Editing a minibinder against an HTH arsR-type protein

The target is an HTH arsR-type domain-containing protein.

Target sequence: MTKCDDFFRALSDETRQSILKMLERGQMCVCEIVRAFDVSQPTISHHLDILKRAGLIESERKGQNIYYSLNKNWFKECCCDFLSMFECCLDMVKTDKVAEKAKKIKQTARRTKKG

Starting binder: PISEKASEVLSSFVLLFKEVFSEHFEDFKNLDEEELIEAFEKLLKSMEKEAKKNPEKISKHRKKFLSQLSKSFADFKKEFEKEKKQ

This is the structural model for those sequences.
Amino acid sequence: MTKCDDFFRALSDETRQSILKMLERGQMCVCEIVRAFDVSQPTISHHLDILKRAGLIESERKGQNIYYSLNKNWFKECCCDFLSMFECCLDMVKTDKVAEKAKKIKQTARRTKKG
Amino acid sequence: PISEKASEVLSSFVLLFKEVFSEHFEDFKNLDEEELIEAFEKLLKSMEKEAKKNPEKISKHRKKFLSQLSKSFADFKKEFEKEKKQ
């Protein structure tokens, strides 16, 4: 199991994908999301909790409202992680992620002492 | 000129790859839409071929995602070709 498996599990739902598409344009509060989907607030809040726990979105309190936004860095990391599994895609992700992954494997195998 | 329906399918596809592809945008800048679609089709077919070859290396959720990505692209391609014909 890799670090991004929860990410792809949370992403596999059509409603959650639609929420993420809306957040691509900027942060939104729960009421704005509920209005756009025309579904109940408890349903949207449930999906937002799943997305937040999986790292796809972040929350920020602004006054009395909680605003949600995409965790763009985590999206990029998990997309790169997904693509790095395929030899045909390595050119696209050979930047920091492929080099960093190779470096970590090397360091993990050799590490005998802290410091 | 991609229709609203084709754009909706493409958006689902692009959402996951937008940040990764931004680093390679220059490489794809001069491709027309048909050439870009063909390049993505080849890439997806290669990914599916590798996934079938080593199914135990790919988690259930990543396999599902790859399958959804392939379906979304196929639907997008159908819509794009329909609009081009008319």

Every structure and binding outcome here is computed rather than measured.

What happens to binding when the binder carries arginine 62 to methionine and leucine 66 to tyrosine? Prediction: it probably deteriorates sharply. In the starting design, Arg62 on helix 3 lies against the target's Phe8, Phe82 and Met85, forms a salt bridge with Asp81 and hydrogen-bonds to Thr2. Leu66 meets the target's Phe82 and Phe86. The variant cannot be placed reliably, so lost charge and added bulk are both suspects. The start remains the working design.

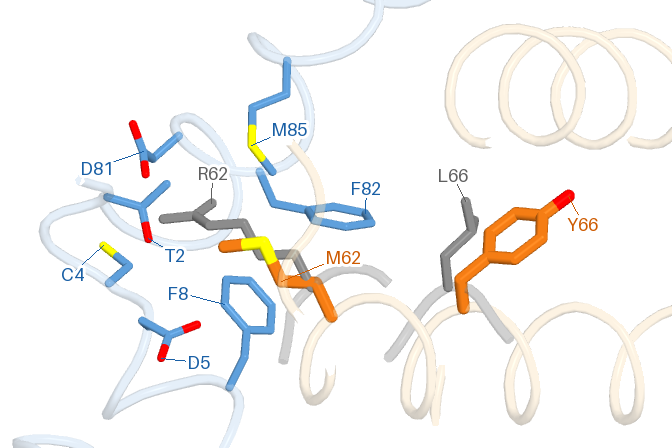
Arginine 62 to methionine and leucine 66 to tyrosine near the target's Asp81 and Phe82, with old side chains gray, new ones orange and target residues blue. The close-ups each come from a single predicted structure, whose polar contacts are dashed; a bond that most other predictions lack is treated as absent in the text.

Does combining leucine 16 to phenylalanine, phenylalanine 17 to tyrosine, serine 46 to glycine and arginine 62 to proline favour binding or disfavour it? Prediction: neither, it seems. On helix 1, the binder's Phe16 trades the target's Phe75 for Cys79, Phe82 and Leu83, perhaps compensating as Tyr17 lets go. Gly46 only grazes the target's Cys88. Pro62 keeps the hydrophobic contacts without the salt bridge, so that bridge looks dispensable here. Nothing is kept.

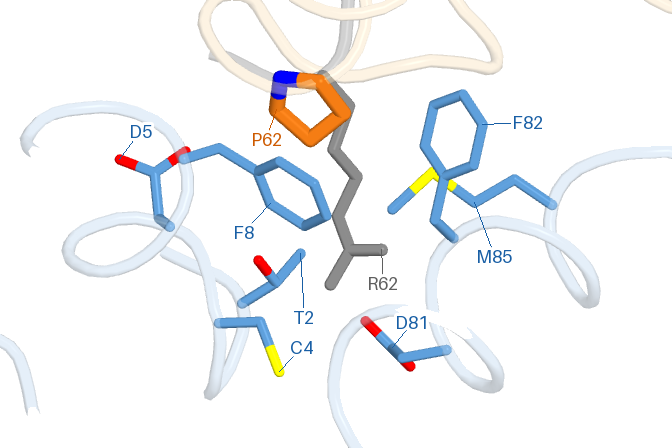
Arginine 62 to proline, beside the target's Phe8, Phe82 and Met85.

Would swapping in glutamate 19 to aspartate and glutamate 50 to tyrosine improve the working design? Prediction: no, it's a lateral change. The shorter Asp19 loses the target's Lys76. On helix 2, Tyr50 gives up hydrogen bonds to the backbone of the target's Glu87 and Cys88, resting instead on Phe86, Cys88 and Cys89. The binder shifts, and new contacts with the target's Glu24 and Leu90 may offset the losses. Neither edit stays.

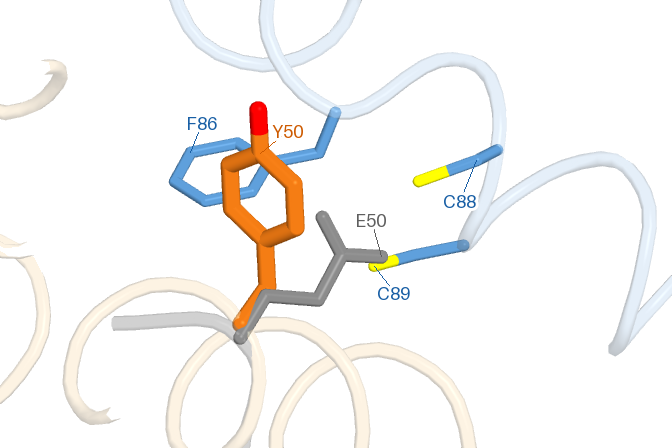
Glutamate 50 to tyrosine near the target's Phe86, Cys88 and Cys89, with the old binder overlaid on the new placement.

How should we classify valine 20 to isoleucine, serine 46 to valine, arginine 62 to histidine and phenylalanine 65 to glutamate together? Prediction: strongly affinity-reducing. No dependable complex emerges, and the set is dropped. The binder's Phe65 normally nestles against the target's Phe8, Leu11 and Phe82. A charge in that oily patch is a plausible cause, though the other edits also alter interface residues.

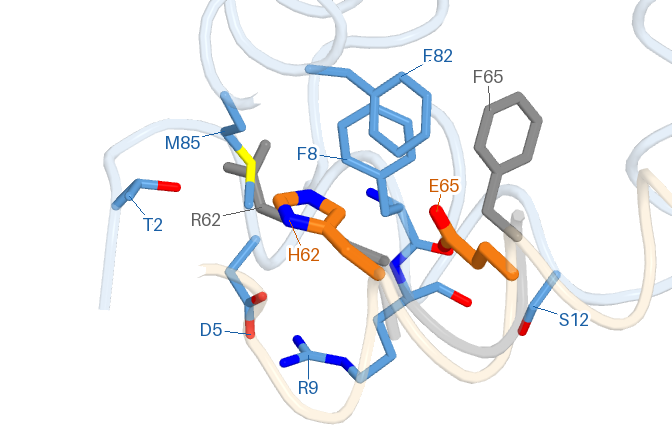
Arginine 62 to histidine and phenylalanine 65 to glutamate near the target's Phe8 and Phe82, with the variant overlaid on the earlier placement.

If the binder carried leucine 16 to isoleucine and histidine 61 to phenylalanine, would binding get stronger? Prediction: no, it would stay about the same. Ile16 keeps the target's Phe75 and adds Cys79, while Phe61 meets the target's Phe8 and Arg9 just as histidine does. Similar shapes seem to do similar jobs, and the working design stands.

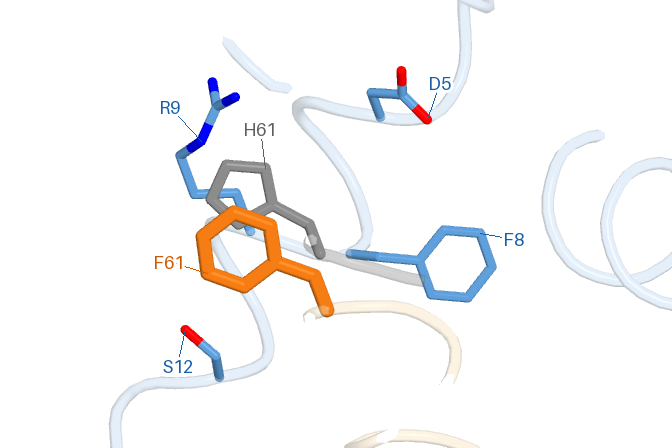
Histidine 61 to phenylalanine, beside the target's Phe8 and Arg9.

What happens to binding with glutamate 23 to glutamine and glutamate 50 to asparagine? Prediction: it probably deteriorates. Neutral Gln23 loses the salt bridge to the target's Lys76. The shorter Asn50 still touches the target's Phe86 but no longer bonds to the backbone of Glu87 and Cys88. Either loss could matter, and both edits are discarded.

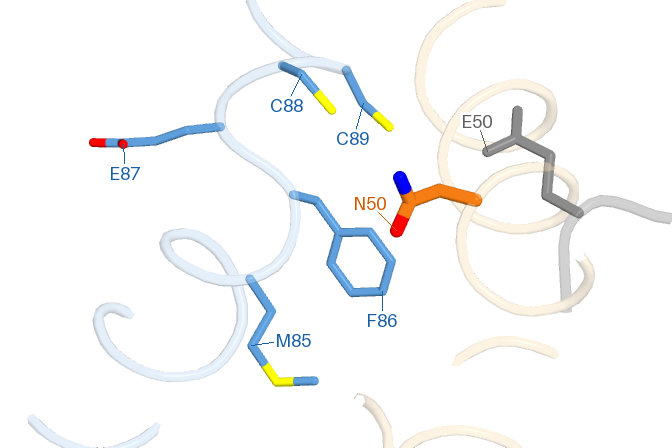
Glutamate 50 to asparagine, beside the target's Phe86, Glu87 and Cys88.

Does the set of lysine 5 to serine, histidine 24 to leucine, glutamate 26 to lysine and arginine 62 to lysine favour binding or disfavour it? Prediction: it favours it. Lys62 preserves the hydrophobic contacts and the bridge to the target's Asp81, though not the bond to Thr2. Leu24 loses the target's Met92, and binder positions 5 and 26 make no lasting contact. Elsewhere, the binder's Phe13 reaches the target's Gln17, and His61 bonds to the target's Arg9. These contacts don't clearly explain the gain. All four edits enter the working design.

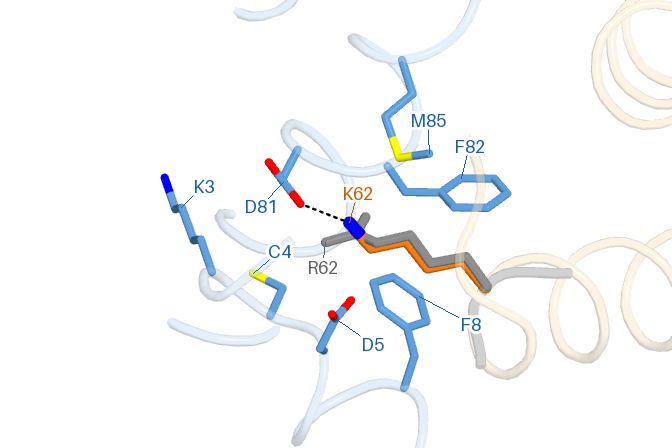
Arginine 62 to lysine, among the target's Phe8, Asp81, Phe82 and Met85.

Would phenylalanine 13 to tyrosine, glutamate 19 to alanine, leucine 24 to phenylalanine and glutamate 50 to glycine improve the working design? Prediction: no, a setback. Phe24 gains the target's Cys80, but Tyr13 leaves the target's Gln17, and position 19 has no steady partner either way. Gly50, lacking a side chain, loses the hydrogen bonds to the target's backbone and hardly reaches Phe86, which may be the main cost. The set is dropped.

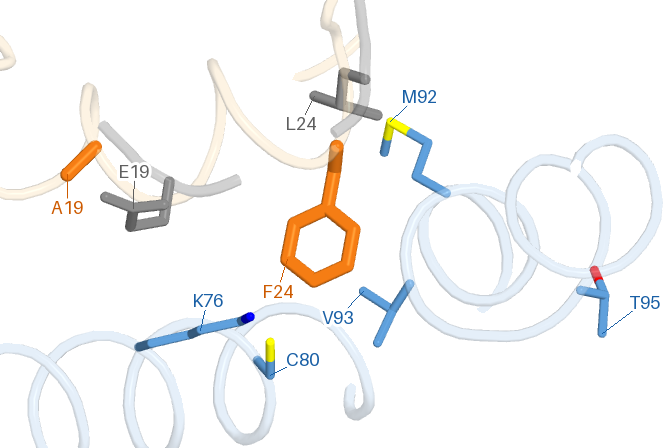
Leucine 24 to phenylalanine and glutamate 19 to alanine, near the target's Lys76 and Cys80.

How should we classify serine 11 to glutamate with glutamate 23 to asparagine? Prediction: neutral for affinity. Glu11 loses serine's hydrogen bond to the target's Lys21 and forms no salt bridge, despite the complementary charge. Binder position 23, unengaged in the current working design, gains a bond to the backbone of the target's Met92. The trade looks even and is not kept.

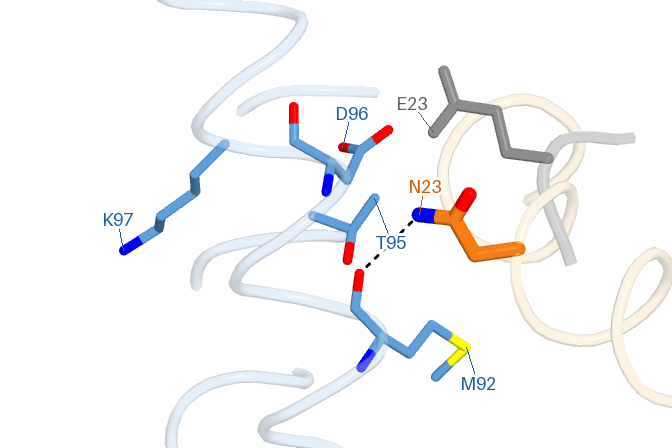
Glutamate 23 to asparagine, near the target's Met92 and Thr95.

If the binder carried phenylalanine 13 to methionine and glutamate 19 to alanine, would binding get stronger? Prediction: no, it would hold roughly steady. Met13 loses the target's Gln17, and Ala19 touches nothing consistently. Neither edit is kept, but tolerating them suggests that the other changes made alongside Ala19 earlier caused that setback.

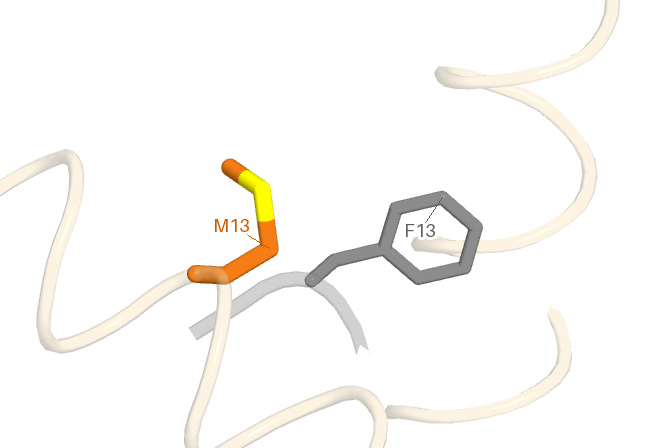
Phenylalanine 13 to methionine, with the old binder overlaid on the new placement and no target residue near enough to draw.

What happens to binding with alanine 6 to serine, phenylalanine 25 to leucine and aspartate 75 to isoleucine? Prediction: it probably improves. Only Leu25, in the loop after helix 1, touches the target, meeting Met92 where phenylalanine had no steady partner. Nearby, the binder's Phe21 gains the target's Cys79 and Leu83, and Leu24 also reaches Cys79. A smaller side chain may let this region settle closer, though no edit is tested alone. All three are carried forward.

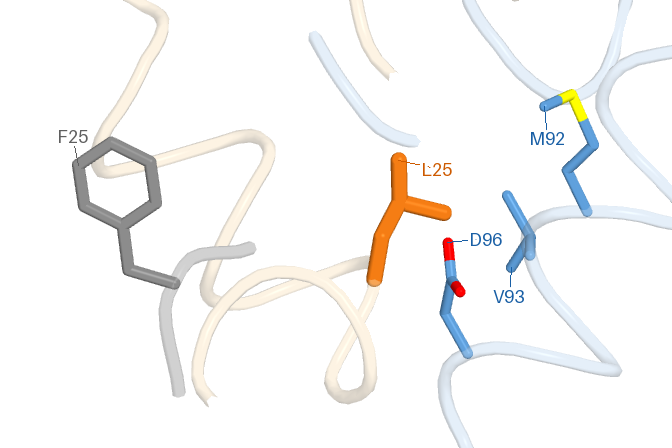
Phenylalanine 25 to leucine near the target's Met92, with the old binder overlaid on the new placement.

Does lysine 64 to glutamate with phenylalanine 65 to tryptophan favour binding or disfavour it? Prediction: it strongly disfavours it. Glu64 loses the target's Ser12. Trp65 keeps the target's Phe8, Leu11 and Phe82, but the binder shifts and its Phe17 comes away from the target's Leu11 and Phe75. The larger ring may wedge the surfaces apart, although the charge reversal could contribute. Both edits are dropped.

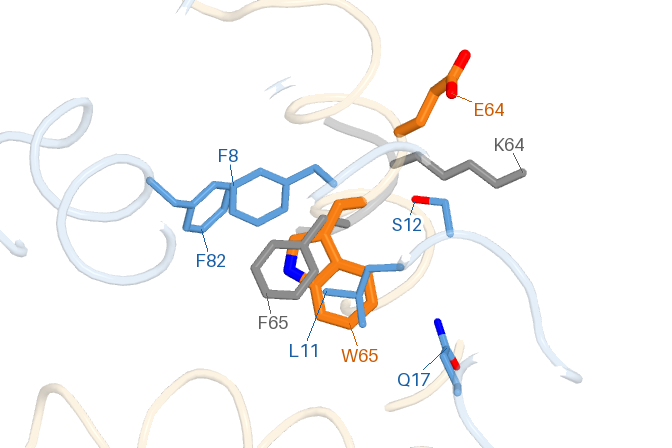
Phenylalanine 65 to tryptophan and lysine 64 to glutamate, near the target's Phe8, Leu11, Ser12 and Phe82.

Would serine 12 to alanine, glutamate 50 to glycine and lysine 62 to methionine improve the working design? Prediction: no, a large setback. Ala12 leaves the target's Lys21, Gly50 loses its hold entirely, and Met62 keeps the hydrophobic contacts but cannot bridge to the target's Asp81. The binder also shifts. Since an earlier variant managed without that bridge, the combined losses are a likelier explanation than charge alone. Nothing is kept.

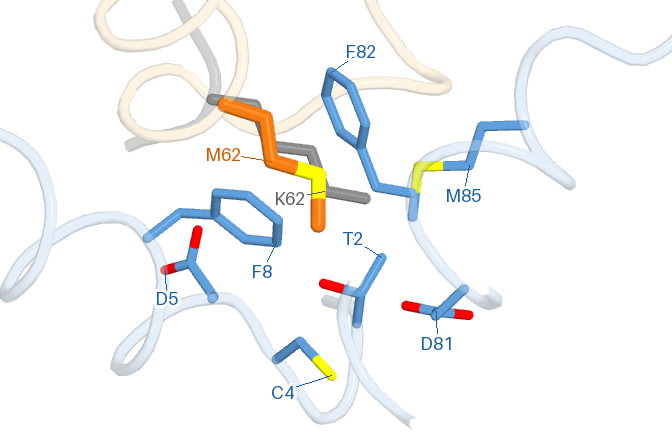
Lysine 62 to methionine, among the target's Phe8, Asp81, Phe82 and Met85.

How should we classify valine 9 to phenylalanine, glutamate 50 to tyrosine and glutamine 68 to methionine together? Prediction: strongly affinity-reducing. Phe9 reaches the target's Lys21, but Tyr50 again gives up the backbone bonds, and nonpolar Met68 loses glutamine's hydrogen bonds to the target's Ser12 backbone and Gln17. The binder moves. Tyr50 was tolerated before, so the other edits or the changed background probably matter. The set is discarded.

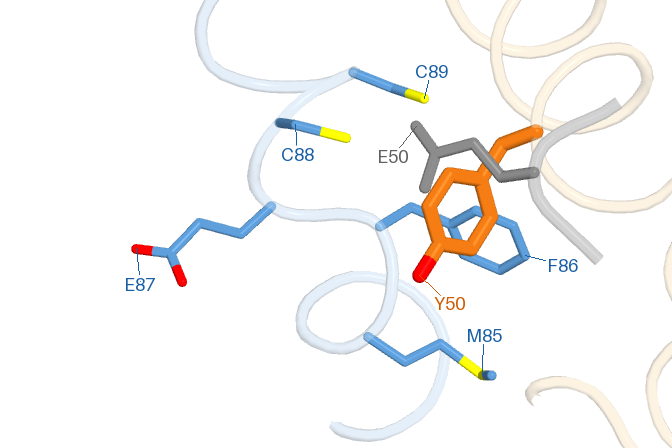
Glutamate 50 to tyrosine, beside the target's Phe86, Glu87 and Cys88.

If the binder carried lysine 63 to glutamine and serine 72 to tyrosine, would binding get stronger? Prediction: yes, it would. Neither original residue engages the target, nor does Gln63. Tyr72 extends from helix 3 to the target's Gln17, offering both a ring to lean on and a hydrogen bond, which makes it the likelier contributor. The binder's Val9 also settles against the target's Gln17 and Ser18, and its Ser12 bonds to the target's Glu24. Both edits join the working design.

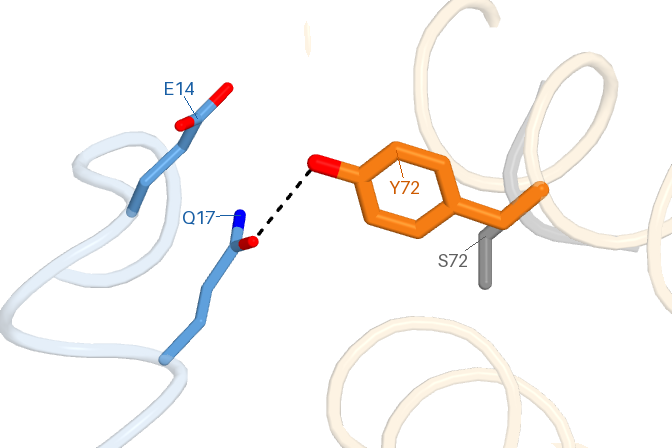
Serine 72 to tyrosine, near the target's Glu14 and Gln17.

What happens to binding with serine 12 to lysine, leucine 24 to aspartate, leucine 43 to valine and isoleucine 58 to valine? Prediction: it probably deteriorates sharply, with no trustworthy complex. Asp24 puts a charge where leucine covers the target's Cys79, Cys80 and Leu83. Lys12 replaces a small polar contact, and the valines shorten side chains that meet the target's Cys89, Met85 and Phe86. Any of these could hurt, and none is kept.

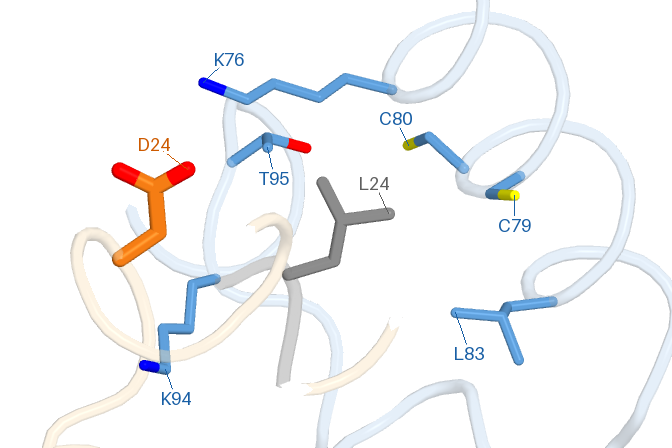
Leucine 24 to aspartate near the target's Cys79, Cys80 and Leu83, with the variant overlaid on the earlier placement.

The best design overall is the one completed by Gln63 and Tyr72. It also carries Ser5, Ser6, Leu24, Leu25, Lys26, Lys62 and Ile75, and is predicted to bind far better than the start, with a confidently modelled interface.

Final binder: PISESSSEVLSSFVLLFKEVFSELLKDFKNLDEEELIEAFEKLLKSMEKEAKKNPEKISKHKQKFLSQLSKYFAIFKKEFEKEKKQ

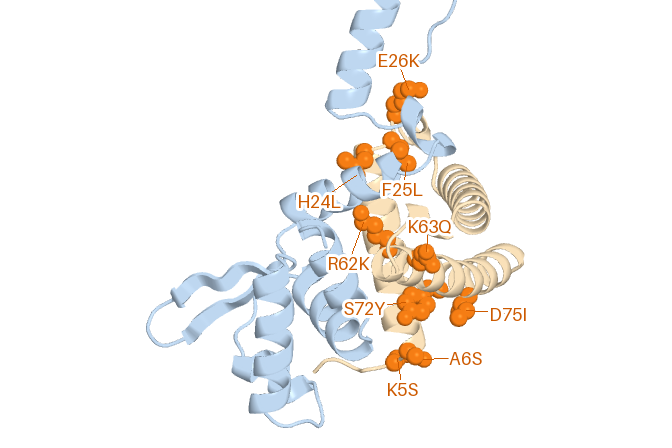
The final complex, with the target pale blue, the binder pale orange and side chains that differ from the start as orange spheres.

The predictions favour a hydrophobic centre. The binder's Phe17, Phe21, Met47 and Phe65 cover the target's Leu11, Phe82 and their neighbours, while leucines at binder positions 24 and 25 extend that cover across the target's Cys79, Leu83 and Met92. Around the centre, they favour polar side chains with enough reach: binder Glu50 for the target's backbone at Glu87 and Cys88, Lys62 for the target's Asp81 and the adjacent aromatic rings, and Gln68 and Tyr72 for the target's Gln17.

The changes to avoid, judging from grouped edits, are a negative charge at binder position 24 or 65, tryptophan at 65, methionine at 62, and glycine or asparagine at 50. Each appears only in variants predicted to bind worse.